# Minibinder edits against an acyl-CoA thioesterase

The target is an acyl-CoA thioesterase from an Acidobacteriota bacterium.

Target sequence: MPLRARGREEGGGSATRVSTSLIRVRYAETDQMGVAYHGGYFAWFEVGRTDLLRSRGMTYKNLEAADLRLPVIETGARYLRPVFYDDVIEIRTRVAEHSGARVRFEYELLRSGTEGPVATAFTAHAAVDAHGRPRRLPPELRTLLR

Starting minibinder: MIIYLEIRARDGKHEIYVFNKDGELIRKFRFSPEFSEKAKELRFQFNEDEVKVFIDGKLYKIFKLN

All structures and binding effects described here come from computation rather than experiment.

## Candidate 1: M1R/E37R

Both edits put arginine into binder loops. M1 had only grazed the target's G132, while E37 lay against the target's Y37, near the like charge of its D31. Predicted binding was weaker, and the starting design remained the running best. R1 just brushed the target's H131, and R37 its H38. Losing the Y37 contact may have outweighed any relief from charge repulsion, though the two edits were not separated.

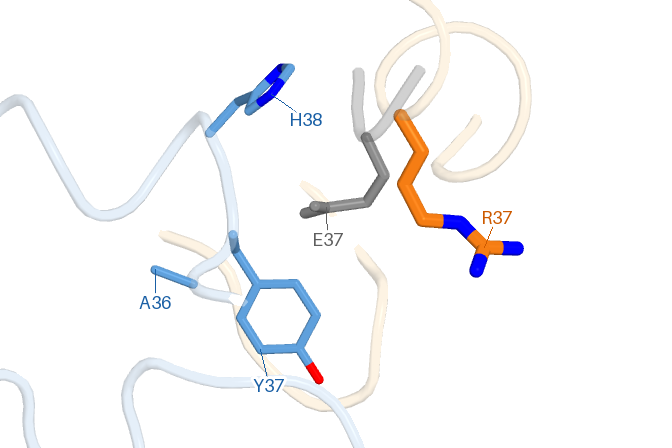
E37R beside the target's A36, Y37 and H38, with the old side chain gray, the new one orange and target residues blue. Dashes in these pictures mark polar contacts in a single prediction; the discussion ignores those that don't recur across predictions.

## Candidate 2: I2M/Q45K

The binder's I2, in its opening loop, rested on the target's P71, V128 and G132. Q45, in its fourth strand, leaned on the target's E74. The result was a large predicted loss. M2 kept its predecessor's partners and added the target's R69, and K45 still met E74, so the contacts do not explain the drop.

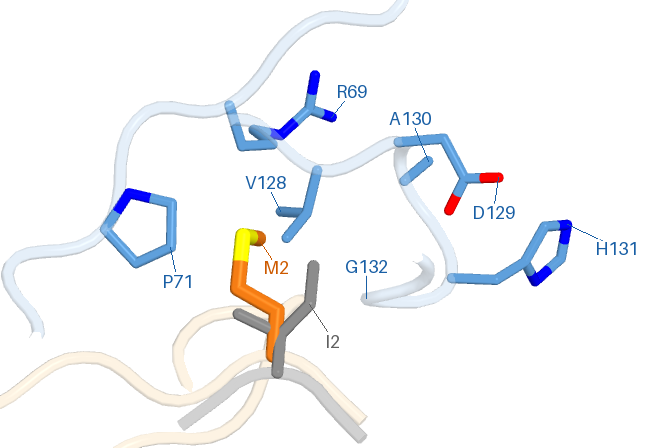
I2M among the target's R69, P71 and V128 to G132.

## Candidate 3: I7L/R43N

I7, in the binder's first strand, sat against the target's helical residues G39 and F42. R43, in the fourth strand, formed a salt bridge with the target's E74 and lay across its G76 and F122. Predicted binding was much weaker, and the binder could not be placed reliably. Asparagine lacks arginine's charge and reach, while leucine branches differently from isoleucine and favors strands less. Either could have mattered.

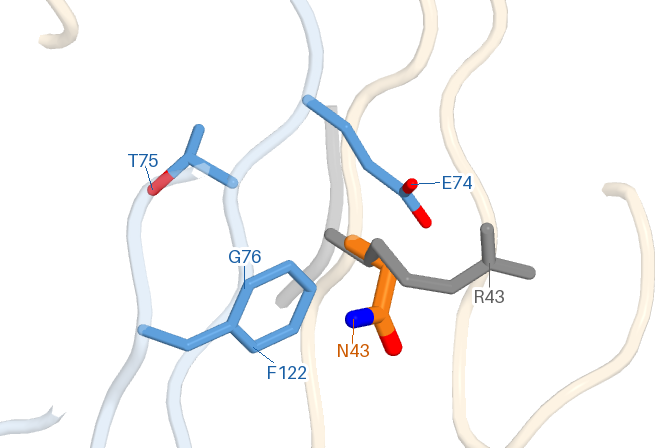
R43N with the target's E74, T75, G76 and F122.

## Candidate 4: E37K/F46V

These edits replaced the binder's E37, which touched the target's Y37 near D31, and its fourth-strand F46, which covered the target's V72 and I73 and made a backbone hydrogen bond to I73. Predicted binding was essentially unchanged, so neither was kept. K37 formed a salt bridge with D31, and V46 held on to I73 but let go of V72. The ring at binder position 46 seemed dispensable, unless the new bridge masked its loss.

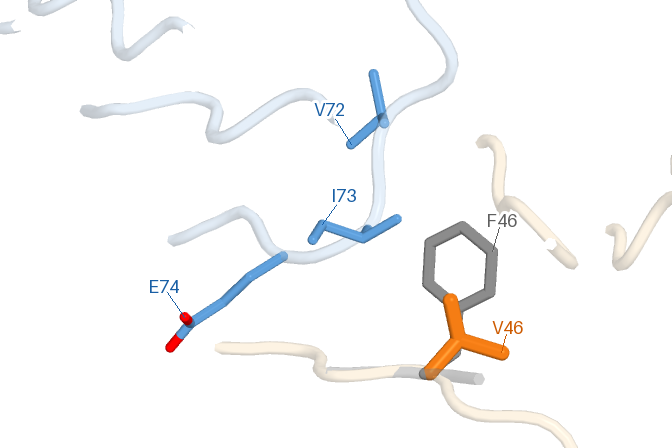
F46V next to the target's V72, I73 and E74.

## Candidate 5: A9E/F31M

The binder's A9, in the first strand, nestled against the target's Y37 and G39. F31, in the third strand, had no lasting contact with the target. A large predicted loss followed. E9 touched Y37 and hydrogen-bonded to the backbone of the target's H38, but the binder's H14 lost its contact with Y37, and M31 stayed clear of the interface. A charge may be costly in this close-fitting spot, or removing phenylalanine may have loosened the binder's own fold.

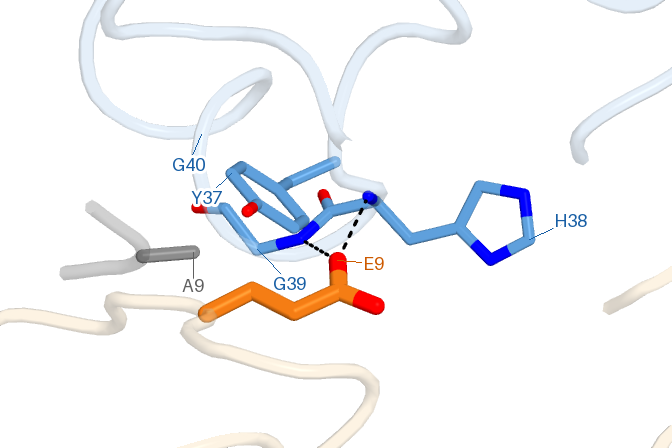
A9E beside the target's Y37, H38, G39 and G40.

## Candidate 6: Y4D/F44Q

Two binder aromatics became polar. Y4, in the first strand, had rested on the target's R69 and P71. F44, in the fourth, had lain against the target's F42 and T75, with a backbone hydrogen bond to T75. This candidate was predicted to bind far more weakly and had no trustworthy bound arrangement. Stripping away both rings probably removed nonpolar surface that the interface needed.

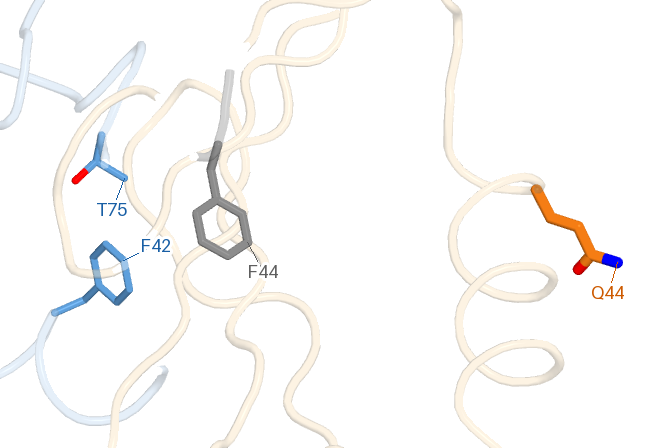
F44Q, overlaid on the earlier design's pose, with the target's F42 and T75.

## Candidate 7: I7L/F44S

The binder's I7 and F44 approached the target's F42 from different strands, with I7 also touching its G39 and F44 its T75. There was a large predicted loss, and the binder's position was uncertain. Serine could hardly fill the space of a phenyl ring, so the nonpolar cluster around F42 likely suffered. Both I7L and polar replacements of F44 had now appeared twice in large losses, but never alone.

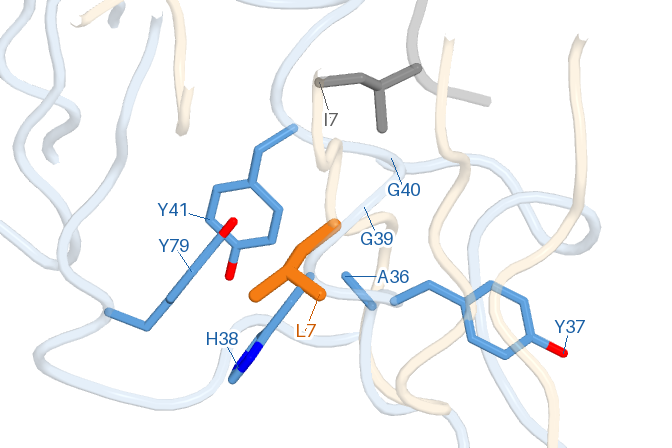
I7L, overlaid on the earlier design's pose, near the target's A36 to Y41 and Y79.

## Candidate 8: L5I/H14I

The binder's first-strand L5 made no persistent target contact. H14, in the second strand, touched the target's Y37 and hydrogen-bonded to the backbone of its G39. Predicted binding was stronger, and this became the running best. I5 remained off the target, I14 settled against G39, and the binder's F46 picked up the target's T75. Isoleucine favors strands, so either edit may have steadied the binder's sheet. The hydrogen bond from H14 was apparently expendable.

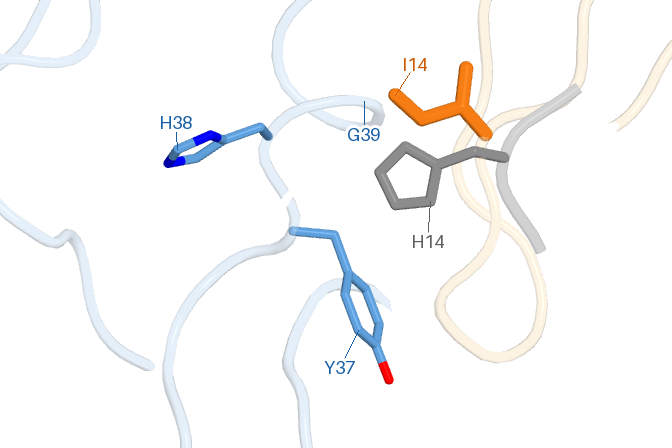
H14I with the target's Y37, H38 and G39.

## Candidate 9: A9Q/D22Y

On the new running best, the binder's A9 still touched the target's Y37 and G39, and the loop residue D22 had no consistent partner. Predicted binding held about level, and the edits were set aside. Q9 kept those contacts and added a hydrogen bond to the G39 backbone, while Y22 found no steady foothold. The binder's L42 gained the target's H38, but its I14 lost G39 and its S36 lost a backbone hydrogen bond to H38. These shifts may have cancelled out.

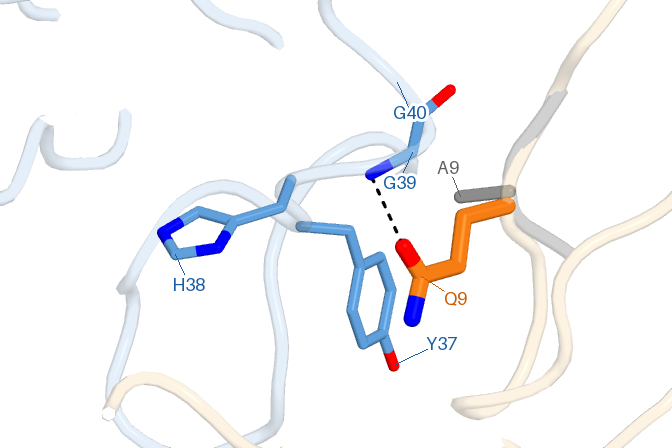
A9Q against the target's Y37 to G40.

## Candidate 10: Y4W/E41R

The binder's Y4 now only skimmed the target's R69 and P71. E41, in the fourth strand, lay along the target's R78 and formed a salt bridge with it. The pair gave a predicted loss. R41 still touched R78, but attraction had become repulsion, a plausible cause. W4 merely brushed the target's E46, and the binder's I2 slipped off the target's V128, A130 and H131 as M1 met G132, so the bulkier ring may also have contributed.

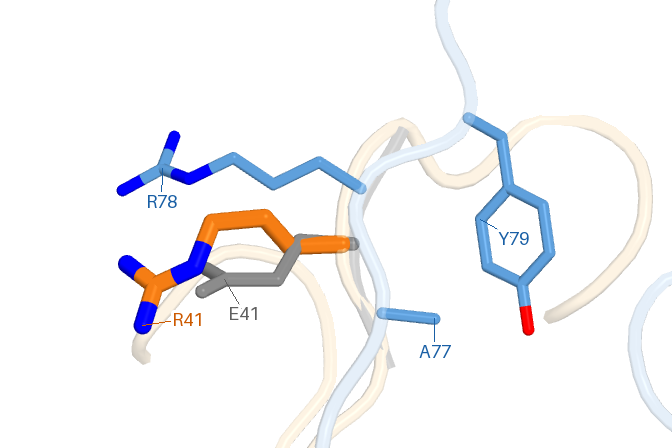
E41R beside the target's A77, R78 and Y79.

## Candidate 11: K21L/L42F

K21, in a binder loop, made glancing contact with the target's A130. The binder's fourth-strand L42 fitted against the target's F42 and Y79 and hydrogen-bonded backbone to backbone with its A77. Predicted binding became much weaker, with no dependable placement on the target. Phenylalanine may have been too large to sit by those rings without prying the paired strands apart, although K21L cannot be excluded.

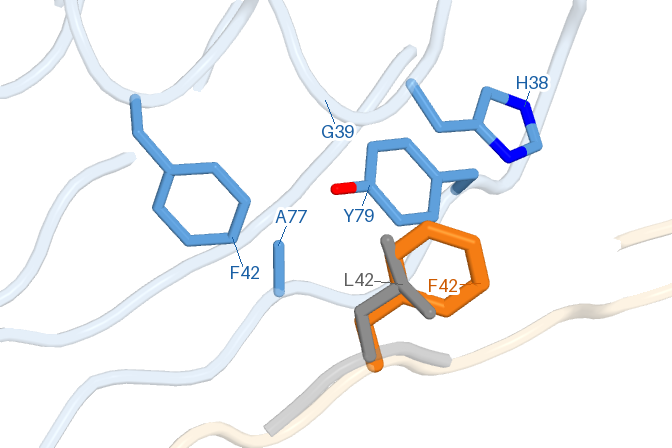
The binder's L42F among the target's H38, G39, F42, A77 and Y79.

## Candidate 12: K40R/R43K

Both edits preserved positive charge. The binder's loop residue K40 made a backbone hydrogen bond with the target's Y79, and R43 bridged to the target's E74 while covering its G76 and F122. The predicted loss was large, and the bound geometry was unreliable. Since K40 bound through its backbone, R43K is the likelier cause. Neither lysine nor the earlier asparagine has arginine's flat guanidinium group, which may be needed to span this patch.

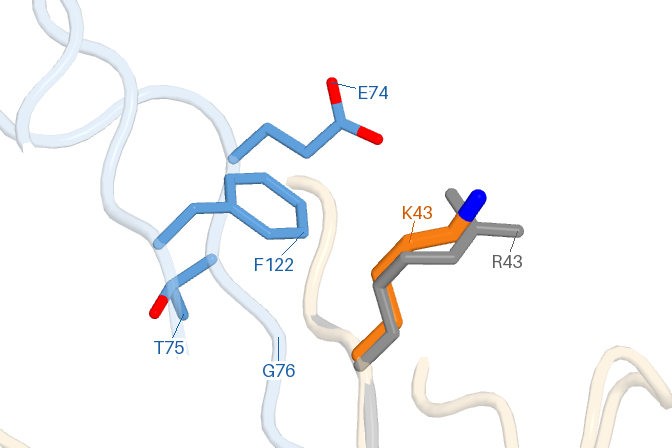
R43K with the target's E74 to G76 and F122.

## Candidate 13: Y4F/Q45K

The binder's Y4 lightly touched the target's R69 and P71, and Q45 lay against the target's E74 and hydrogen-bonded to it. Predicted binding barely moved, and the running best stood. F4 sat more firmly on R69 and P71, suggesting that the hydroxyl was unnecessary. K45 touched E74 without the hydrogen bond. Its apparent tolerance here points toward I2M as the cause of candidate 2's loss, though the background differed.

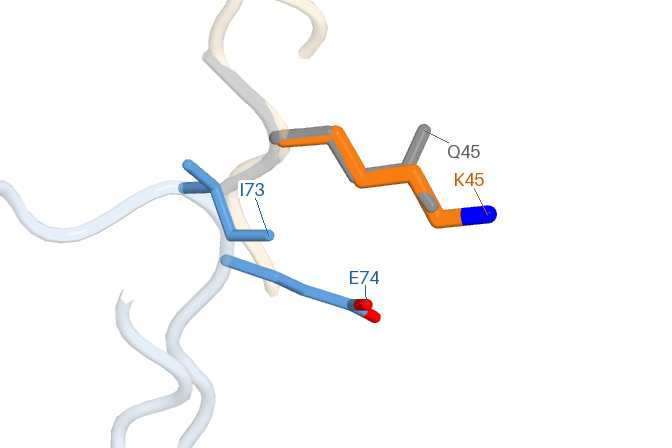
Q45K next to the target's I73 and E74.

## Candidate 14: A9Q/F46A

One binder side chain grew and another shrank. A9 had touched the target's Y37 and G39, and F46 had covered its V72, I73 and T75 while bonding to the I73 backbone. This brought a predicted gain and a new running best.

Q9 again hydrogen-bonded to the G39 backbone, and A46 retained both the contact and the backbone bond with I73. The binder's Y4 reached I73 too, and its I5 now lay against V72 and paired with its backbone, while I2 left the target's V128, A130 and H131. Removing the ring may have made room for the first strand to dock. That would fit A9Q having brought no gain in candidate 9, though neither edit was tested alone.

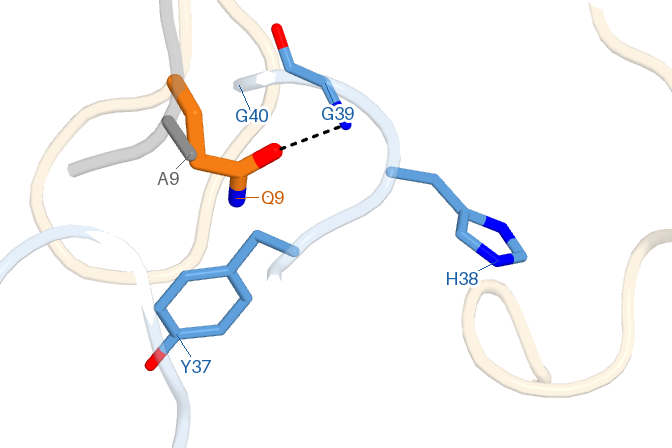
A9Q with the target's Y37, H38, G39 and G40.

## Candidate 15: D22Y/S36A

In the binder's loops, D22 now grazed the target's H131, and S36 made a backbone hydrogen bond to the target's H38. Predicted binding was stronger, and both edits were carried forward. Y22 rested on H131 and formed a backbone hydrogen bond to the target's R69. A36 kept the H38 bond, which needed no serine hydroxyl. The shift in candidate 14 may have brought tyrosine within reach of partners it had missed in candidate 9, but S36A could share the credit.

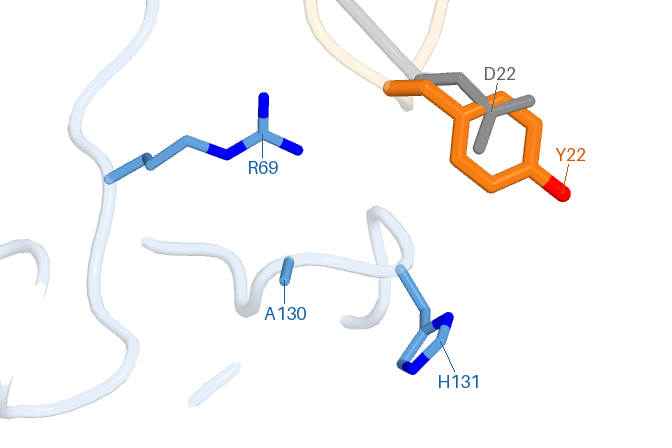
D22Y near the target's R69, A130 and H131.

## Candidate 16: K13N/Q45K

The binder's K13, in the second strand, did not engage the target, while Q45 rested on the target's E74. There was no appreciable change in predicted binding, and neither edit was retained. N13 stayed out of the interface, and K45 again touched E74 without a salt bridge. Perhaps the binder's R43 already satisfied that carboxylate.

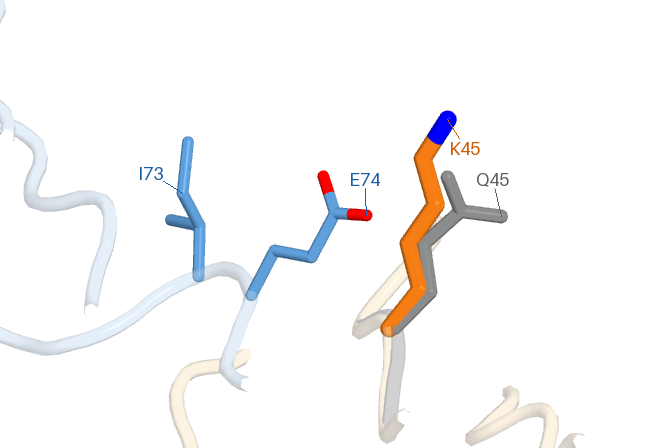
Q45K alongside the target's I73 and E74.

## Candidate 17: P33S/K38H

The binder's P33 and K38 were both loop residues without a stable target contact. Predicted binding stayed much the same, leaving the running best in place. S33 just reached the target's Y37, the new histidine found no partner, and the binder's R43 added close contact with the target's E74. Both positions were probably too peripheral to matter much.

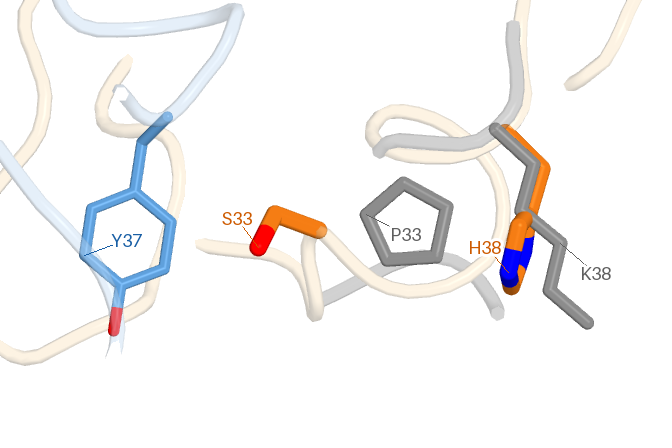
P33S/K38H near the target's Y37, with the old binder overlaid on the new pose.

## The overall best and what the target favors

Candidate 15 was the overall best, carrying L5I/A9Q/H14I/D22Y/S36A/F46A. Its predicted binding was much stronger than that of the starting design, and its interface was modelled with confidence.

Final minibinder: MIIYIEIRQRDGKIEIYVFNKYGELIRKFRFSPEFAEKAKELRFQANEDEVKVFIDGKLYKIFKLN

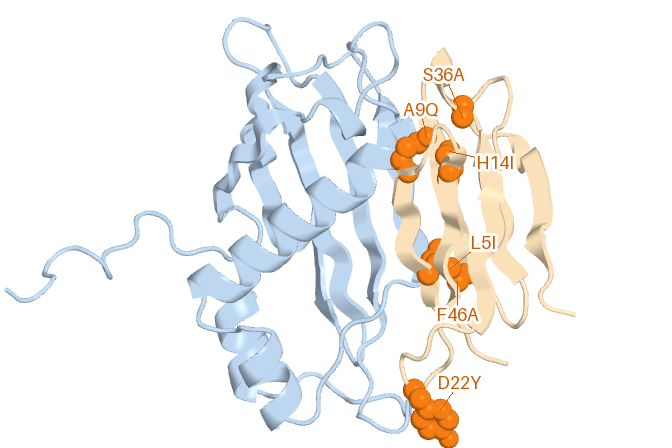
The whole final complex, with the target pale blue, the binder pale orange and side chains that differ from the start shown as orange spheres.

The predictions favored pairing with the target's strand, through backbone bonds from binder positions 40, 42, 44 and 46 to its Y79, A77, T75 and I73, and from position 5 to its V72. Along this stretch they favored leucine at 42 against the target's Y79, arginine at 43 across its E74, G76 and F122, and a small residue at 46. The binder's I7 and F44 supplied nonpolar cover for the target's F42.

Around that core, the favored binder had an aromatic at 4 by the target's P71, neutral glutamine at 9 and isoleucine at 14 by its G39, tyrosine at 22 by its H131, and glutamate at 41 by its R78. The binder's E6 and R8 formed salt bridges with the target's R49 and E46, respectively, though neither was varied.

Because edits came in pairs, the cautions are inferences. The predictions argued against replacing the binder's R43, even with lysine, and against a polar residue at 44, extra bulk at 42 or a positive charge facing the target's R78. Leucine at 7, methionine at 2, glutamate at 9 and tryptophan at 4 also appeared only in predicted losses.